The binder covers a mixed surface on bleomycin resistance protein, made up of one face of a helix, the neighbouring strands and their loops. Exposed hydrophobic side chains lie among glutamates, glutamines and backbone groups available for hydrogen bonding.

Target sequence: MKFNALIPELSVKDIERSKWFYIEILGFQLEYERTNDKFAFLSLDGAQIMIEEINGYWNTGLLEYPFGRGINFQIKADDIQPIVERLIQNEISLFREPTVSEYKTNETVIKEIEFLVQDPDGYLLRFSQEISS

Starting minibinder, 94 residues: SLLRGYTFAERTKAIRMALKARVAFRKAGKLSPELNAGFDALFSILIQGPDSVDEDTARRARDVLLEAIKDNPGVAKMVADVFAAYFKQKAEDQ

Co-folded model of the target and the binder:
């Protein structure tokens, strides 16, 4: 397995609740874990993130819901449909429902469908799938 | 190219309706493989465009979807409208 150059690590209140959310609902793969450290390494479509239950090591200040204020993590997904459907089926509210939009780069117009959801600790995830022009 | 005749808002609404519909069929235990393939084709048309689905597959998808949802007028209209737009665009682009 090749590690990305940037891999966020998120402090979470309850590692088992977060593992359920990321693995069972969002469809992340558990690449490995260190159970005694309450730590998991997760991947989806080449995106990589780590989650670790709060233990003080990464507390740069008071951790207060929602965690990750001012940040969103854009995750390029191959197919957002099954993710959204599992969220709906489990009655988990979305921060923003799936929306088709476009944006212009210097050279092209990119069309995508994206939705936003907060994880159990409030970290804002932005799942986007590029759609054909 | 994407399916013509839809604004981004209309496309968004159709996609949201289709997502909720498939979940409802799955929860009811009524999502047969044929119905699921029908939804896959519908999503491909809405998200990737009509070139992502050949006409025979689209015809089968339309038929299985409309039969399954005949008692839900709002979803039935959305499905009928999407496939009508699909076949219109295929005819225009031939």
């Amino acid at each position: 397995m090749k590690f990305n150059a940037l891999i966020p690590e998120l402090s979470v209140k309850d590692i088992e609740r977060s593992k359920w959310f990321y693995i069972e609902i969002l469809g992340f793969q558990l690449e490995y874990e260190r159970t005694n450290d309450k730590f998991a390494f997760l991947s989806l479509d080449g995106a990589q993130i780590m989650i670790e239950e709060i233990n003080g090591y990464w507390n740069t200040g008071l951790l207060e819901y929602p965690f990750g204020r001012g940040i969103n993590f854009q995750i390029k997904a191959d197919d957002i449909q099954p993710i959204v459907e599992r969220l709906i089926q489990n009655e988990i509210s979305l921060f923003r429902e799936p929306t088709v939009s476009e944006y212009k780069t210097n050279e092209t117009v990119i069309k995508e469908i994206e939705f936003l959801v907060q994880d159990p600790d409030g970290y804002l995830l932005r799942f986007s799938q590029e759609i054909s022009s | 190219s994407l399916l013509r005749g839809y604004t981004f808002a209309e496309r968004t609404k159709a996609i949201r309706m289709a997502l909720k519909a498939r979940v409802a069929f799955r929860k009811a235990g009524k999502l047969s493989p044929e119905l699921n393939a029908g939804f896959d084709a519908l999503f491909s048309i809405l998200i990737q465009g009509p070139d992502s689905v050949d006409e025979d597959t689209a015809r089968r998808a339309r038929d299985v979807l409309l039969e399954a949802i005949k008692d839900n007028p709002g979803v039935a209209k959305m499905v009928a409208d999407v496939f009508a737009a699909y076949f219109k665009q295929k005819a225009e682009d031939q």

The binder's helix 1 runs from the target strand carrying V100 to the target helix carrying E85, while its helix 2 meets target Q81. Every binder residue discussed is numbered below 50, and every target residue above 80. All structures and binding outcomes here are computed, and none has been checked by experiment. Each design is compared with the baseline, the best design up to that point.

## Design 1: F8Y and R22M

With F8Y and R22M in helix 1, computed binding goes down sharply. In the baseline, F8 rests on target V100 and E102, and R22 forms a salt bridge with target E85. The variant cannot be placed reliably on the target. Losing the charge pair is a plausible cause, though the added hydroxyl could also contribute.

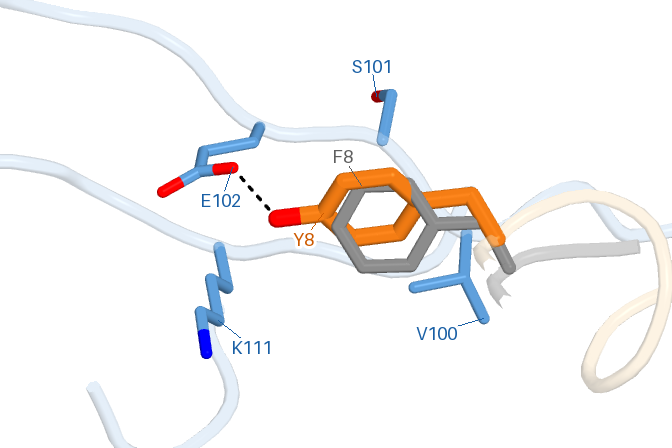
Binder mutation F8Y, with the old side chain in gray, the new one in orange, and target V100, S101, E102 and K111 in blue. These views use one predicted model apiece and draw its polar contacts as dashes; the text goes by what most predictions agree on, which may be fewer bonds.

## Design 2: T12S and I47L

This design combines T12S in helix 1 with I47L in helix 2 and is predicted to bind far more tightly. Serine gives up contact with target T99 but keeps the hydrogen bond to the V100 backbone. Leucine retains target Q81 and also reaches I113 and I131, which may bury more hydrophobic surface. Both mutations enter the baseline.

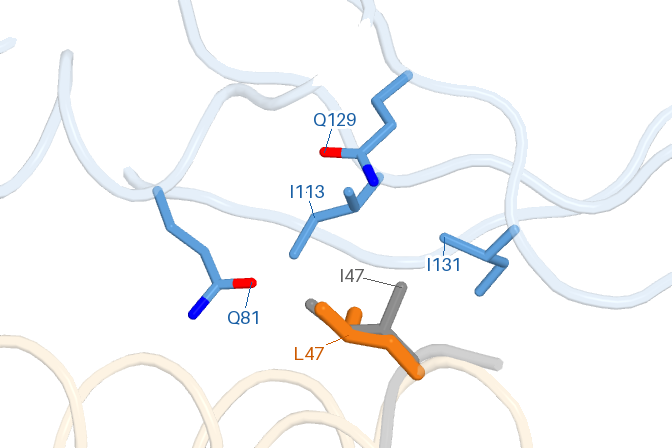
I47L beside target Q81, I113, Q129 and I131.

## Design 3: S12T and K27H

S12T and K27H, both in helix 1, give a design that is far inferior by the score and has no dependable bound model. Baseline K27 touches target Q89 and pairs with E91. Histidine, shorter and mostly neutral, would probably lose that salt bridge, although its effect cannot be separated from that of threonine.

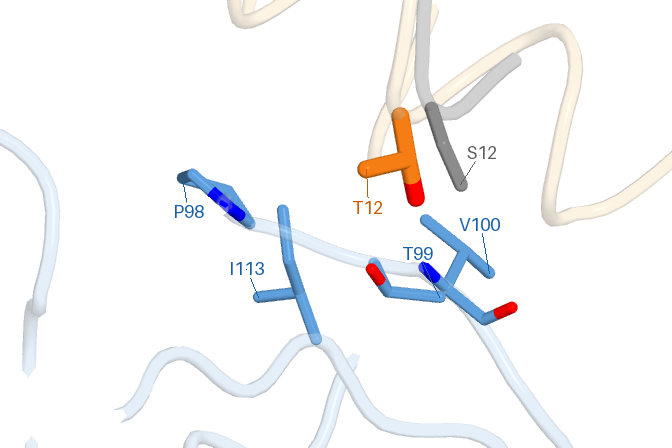
S12T overlaid on the baseline pose, near target P98, T99, V100 and I113.

## Design 4: L2G and S12V

L2G in the N-terminal loop and S12V in helix 1 lower computed binding greatly, leaving the binder's placement uncertain. Glycine removes the side chain that lies against target K111 and S132. Valine lacks a hydroxyl to offer the target's V100 backbone. Either loss could matter.

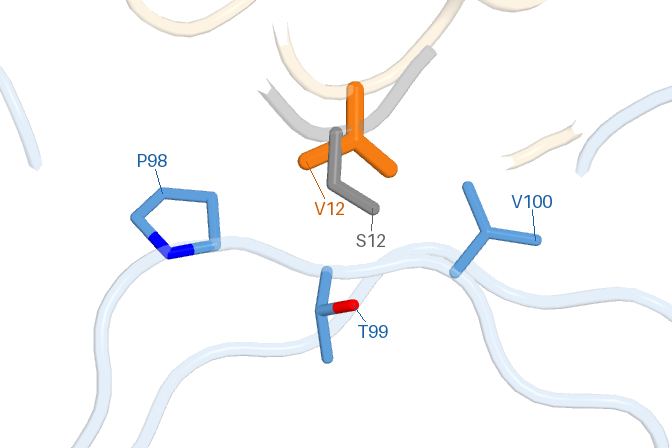
S12V next to target P98, T99 and V100.

## Design 5: F8H and K20M

After F8H and K20M in helix 1, computed binding is about the same, and the baseline stands. H8 stays against target V100 and E102, exchanging contacts with S101 and K111 for a hydrogen bond to E102, perhaps an even trade. Binder position 20 only grazes target I88 with either side chain.

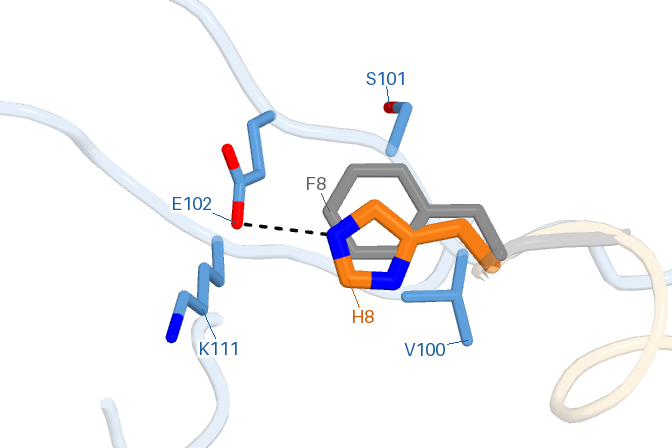
F8H among target V100, S101, E102 and K111.

## Design 6: R26Q and Q48Y

Carrying R26Q in helix 1 and Q48Y in helix 2, the binder is predicted to bind much more weakly. No trustworthy complex emerges. Neutral glutamine cannot reproduce the salt bridge from R26 to target E85, and tyrosine adds bulk where Q48 merely brushes target I131 and S132.

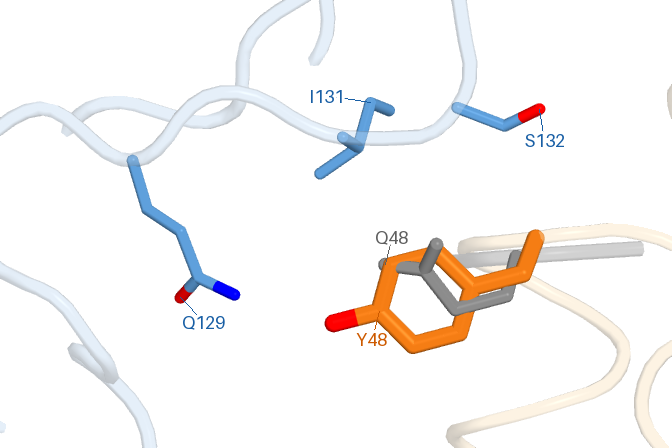
Q48Y superimposed on the baseline pose, with target Q129, I131 and S132.

## Design 7: F43L and L47I

The helix 2 mutations F43L and L47I leave the design roughly level by the score, so neither is adopted. L43 still meets target Q81, while I47 loses Q81 but holds I113 and I131. Elsewhere, binder F8 loses packing as S12 gains hydrogen bonds to target T99 and the P98 backbone, changes that may offset one another.

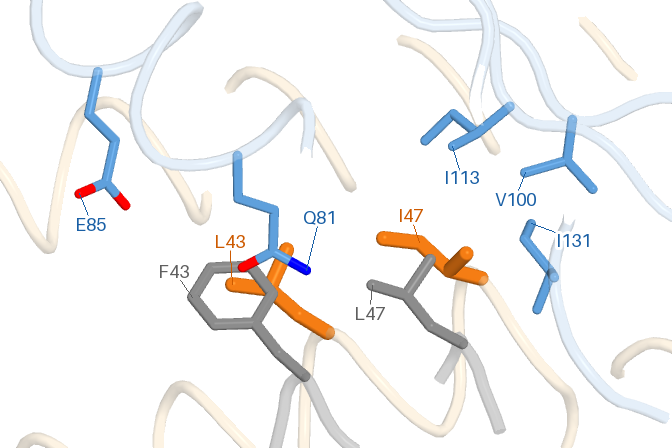
L47I and F43L with target Q81, E85, V100, I113 and I131.

## Design 8: F8N and R11L

When helix 1 takes F8N and R11L, computed binding goes up, and both are carried forward. The broad packing of F8 gives way to an asparagine that touches target V100 and hydrogen bonds to K111. R11 rested on target V100, whereas L11 only skims V100 and K111. The gain may come from the new hydrogen bond or from removing a positive charge near that lysine.

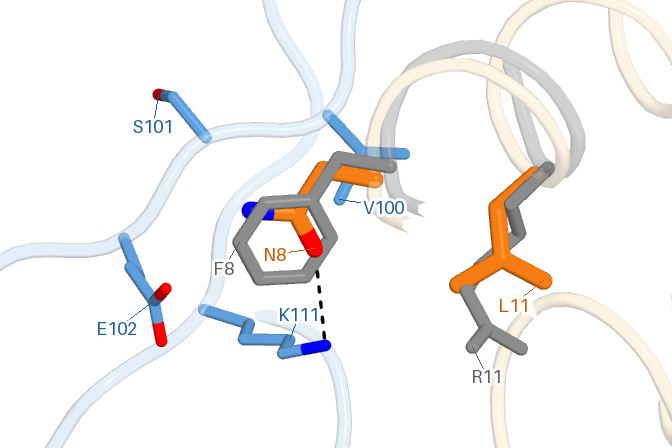
F8N and R11L facing target V100, S101, E102 and K111.

## Design 9: K20P and V23Y

K20P and V23Y in helix 1 make the design far inferior by the score. P20 contacts target I88 but forfeits the salt bridge to E97, and proline tends to distort helices. Y23 keeps target I88 and Q89 but loses E85. Binder L19, R22 and R26 also lose interactions with E85, suggesting that this stretch of helix is displaced.

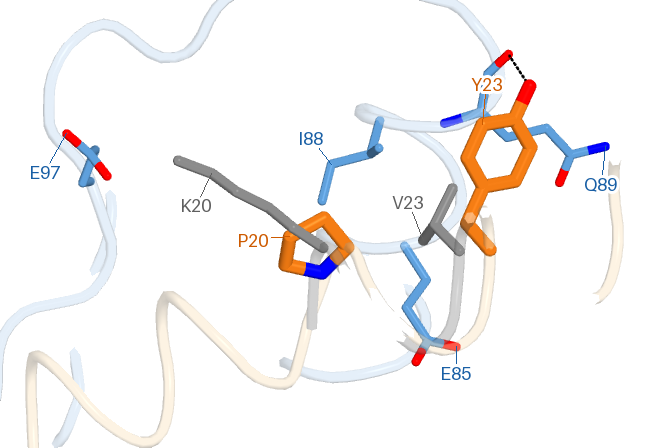
V23Y and K20P near target E85, I88, Q89 and E97.

## Design 10: L2Q and F43L

With L2Q in the loop and F43L in helix 2, the design is superior by the score and becomes the baseline. Q2 gives up target I131 and S132 but adds a hydrogen bond to its contact with K111. L43 stays on target Q81, which gains a hydrogen bond from binder R22. These polar contacts plausibly account for the improvement.

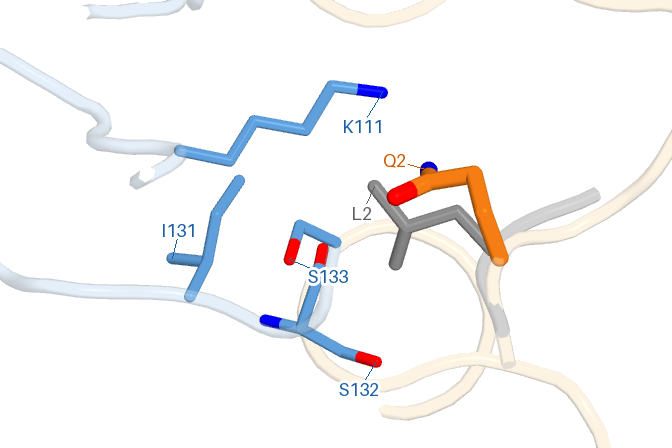
L2Q with target K111, I131, S132 and S133.

## Design 11: I15M and V23F

Introducing I15M and V23F into helix 1 sends computed binding steeply down, with no reliable arrangement of the two chains. Baseline I15 sits on target I113, and V23 fits against E85, I88 and Q89. Phenylalanine, like tyrosine earlier, may be too large at position 23, while flexible methionine may fit position 15 less snugly.

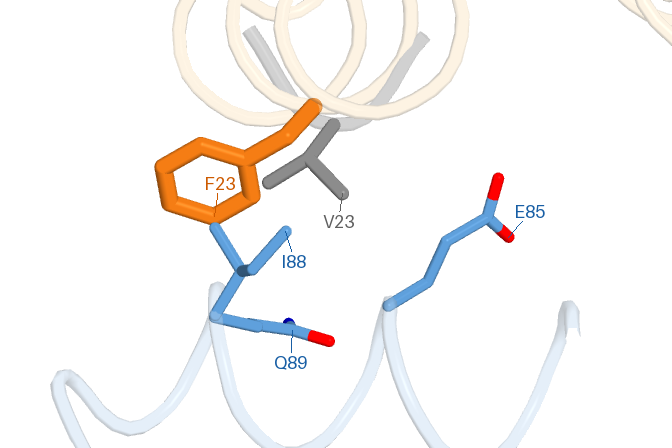
V23F beside target E85, I88 and Q89.

## Design 12: S12T and K20Y

S12T and K20Y in helix 1 leave predicted binding essentially unchanged, and the baseline is retained. T12 preserves the hydrogen bond to the target's V100 backbone, so threonine can be accommodated here. Y20 replaces the salt bridge to target E97 with a hydrogen bond and lies against E97 and I88, which may compensate.

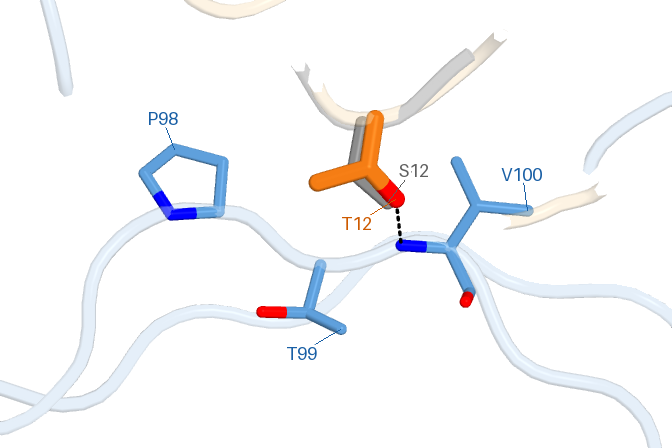
S12T alongside target P98, T99 and V100.

## Design 13: Q2L and L47I

Q2L and L47I restore two starting residues, and the result is predicted to bind far more weakly. L2 leaves target K111 for V100. I47 also picks up V100, but loses target Q81 and a backbone-to-backbone hydrogen bond with S132. Binder N8 and S12 lose their hydrogen bonds to target K111 and V100, respectively, so the disturbance appears to spread across the strands.

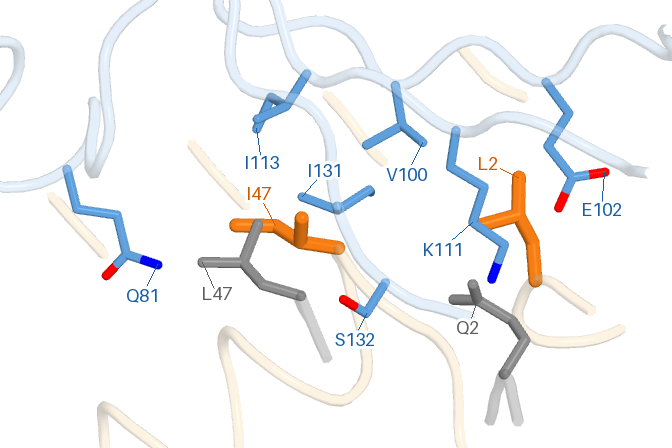
L47I and Q2L amid target Q81, V100, K111, I113, I131 and S132.

## Design 14: S12Q and V23T

The helix 1 pair S12Q and V23T proves far inferior by the score, and its binding mode is unresolved. Glutamine may be too long to take over serine's hydrogen bond to the target's V100 backbone. Threonine matches valine in size but puts a hydroxyl near hydrophobic target I88.

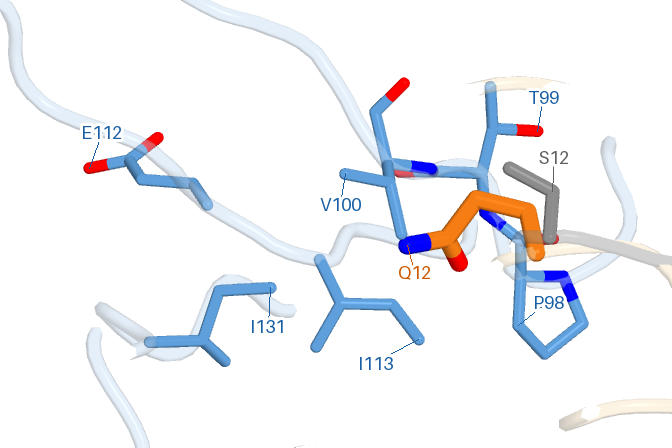
S12Q laid onto the baseline pose, near target P98, T99, V100 and I113.

## Design 15: R26K and Q48L

With R26K in helix 1 and Q48L in helix 2, computed binding goes down. K26 keeps the positive charge yet loses the salt bridge to target E85 and only grazes Q89, suggesting that arginine's reach and geometry matter. Binder position 48, previously in light contact, gains a hydrogen bond from its backbone to target S132, apparently too little to compensate.

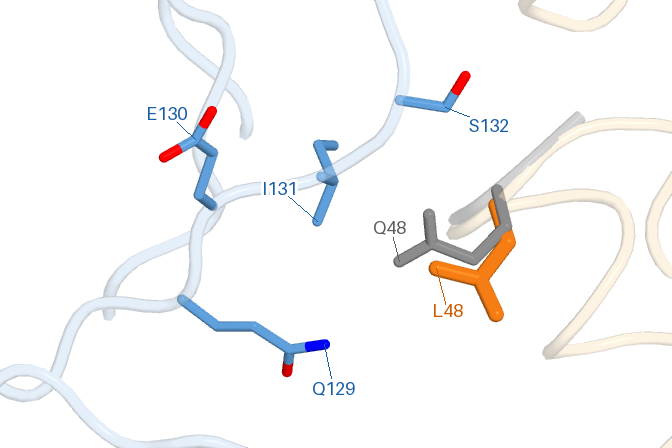
Q48L next to target Q129, E130, I131 and S132.

## Design 16: N8D and L47I

Combining N8D in helix 1 with L47I in helix 2 weakens predicted binding. D8 loses asparagine's hydrogen bonds to target E102 and K111, perhaps because aspartate lacks the amide donor and is repelled by E102. I47 again loses target Q81 and the S132 backbone bond. Binder S12 also switches from target V100 to P98 and T99.

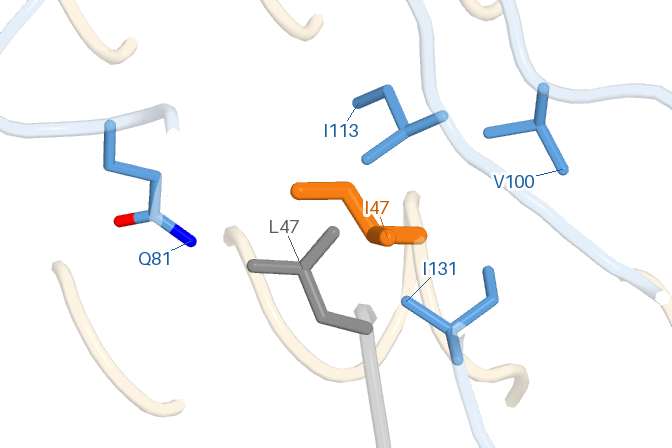
L47I with target Q81, V100, I113 and I131.

## Design 17: S12Y and L19Q

S12Y and L19Q in helix 1 produce a large drop in computed binding and no credible docked structure. Tyrosine probably crowds the site where serine approaches the target's V100 backbone. Glutamine brings a polar amide to the spot where L19 covers target Q81, V84 and E85.

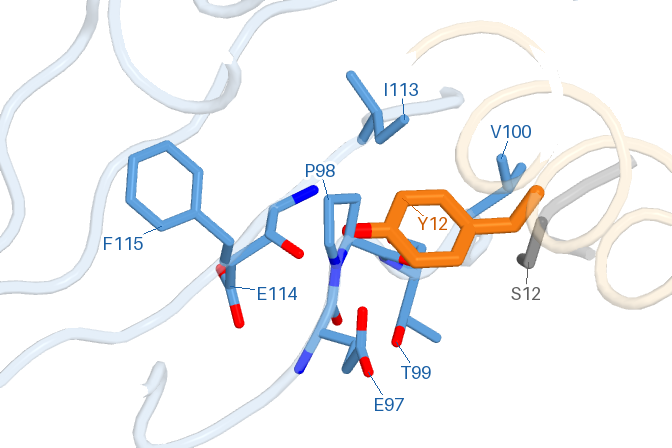
S12Y placed on the baseline pose, near target P98, T99, V100, I113 and F115.

## The best design

Design 10 is the best overall and is predicted to bind far more tightly than the start. It carries L2Q, F8N, R11L, T12S, F43L and I47L.

Final sequence: SQLRGYTNAELSKAIRMALKARVAFRKAGKLSPELNAGFDALLSILLQGPDSVDEDTARRARDVLLEAIKDNPGVAKMVADVFAAYFKQKAEDQ

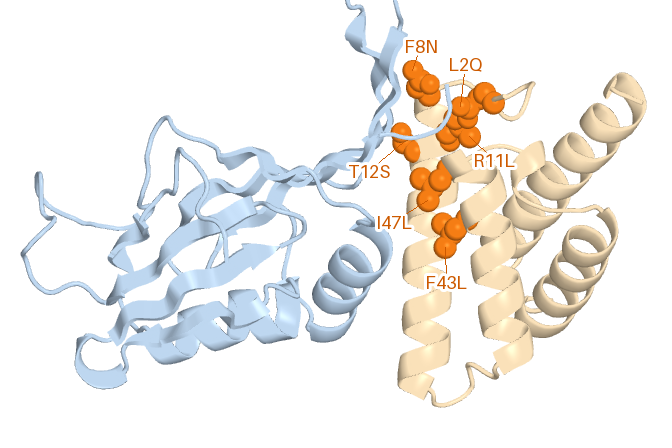
The final complex, with the target pale blue, the binder pale orange, and side chains that differ from the start as orange spheres.

## What this target wants

Because the mutations come in pairs, preferences at single positions are inferences. The predictions favor an aliphatic core: binder I15 and L47 on target I113, L47 also on I131, and L19, V23 and L43 along the target helix. Leucine looks safer than isoleucine at position 47, although one isoleucine design holds level.

Around this core, they favor matched polar partners. Binder Q2 and N8 offer neutral amides to target K111, and a small hydroxyl side chain at position 12 meets the V100 backbone. Binder R16 hydrogen bonds to target P98 and T99. Binder R22 and R26 pair with target E85, K27 with E91, and the more replaceable K20 with E97.

The predictions argue against large or purely hydrophobic residues at binder position 12, aromatic rings at 23, polar substitutions at 19 or 23, an acid at 8, proline within helix 1, and replacing either arginine that faces target E85.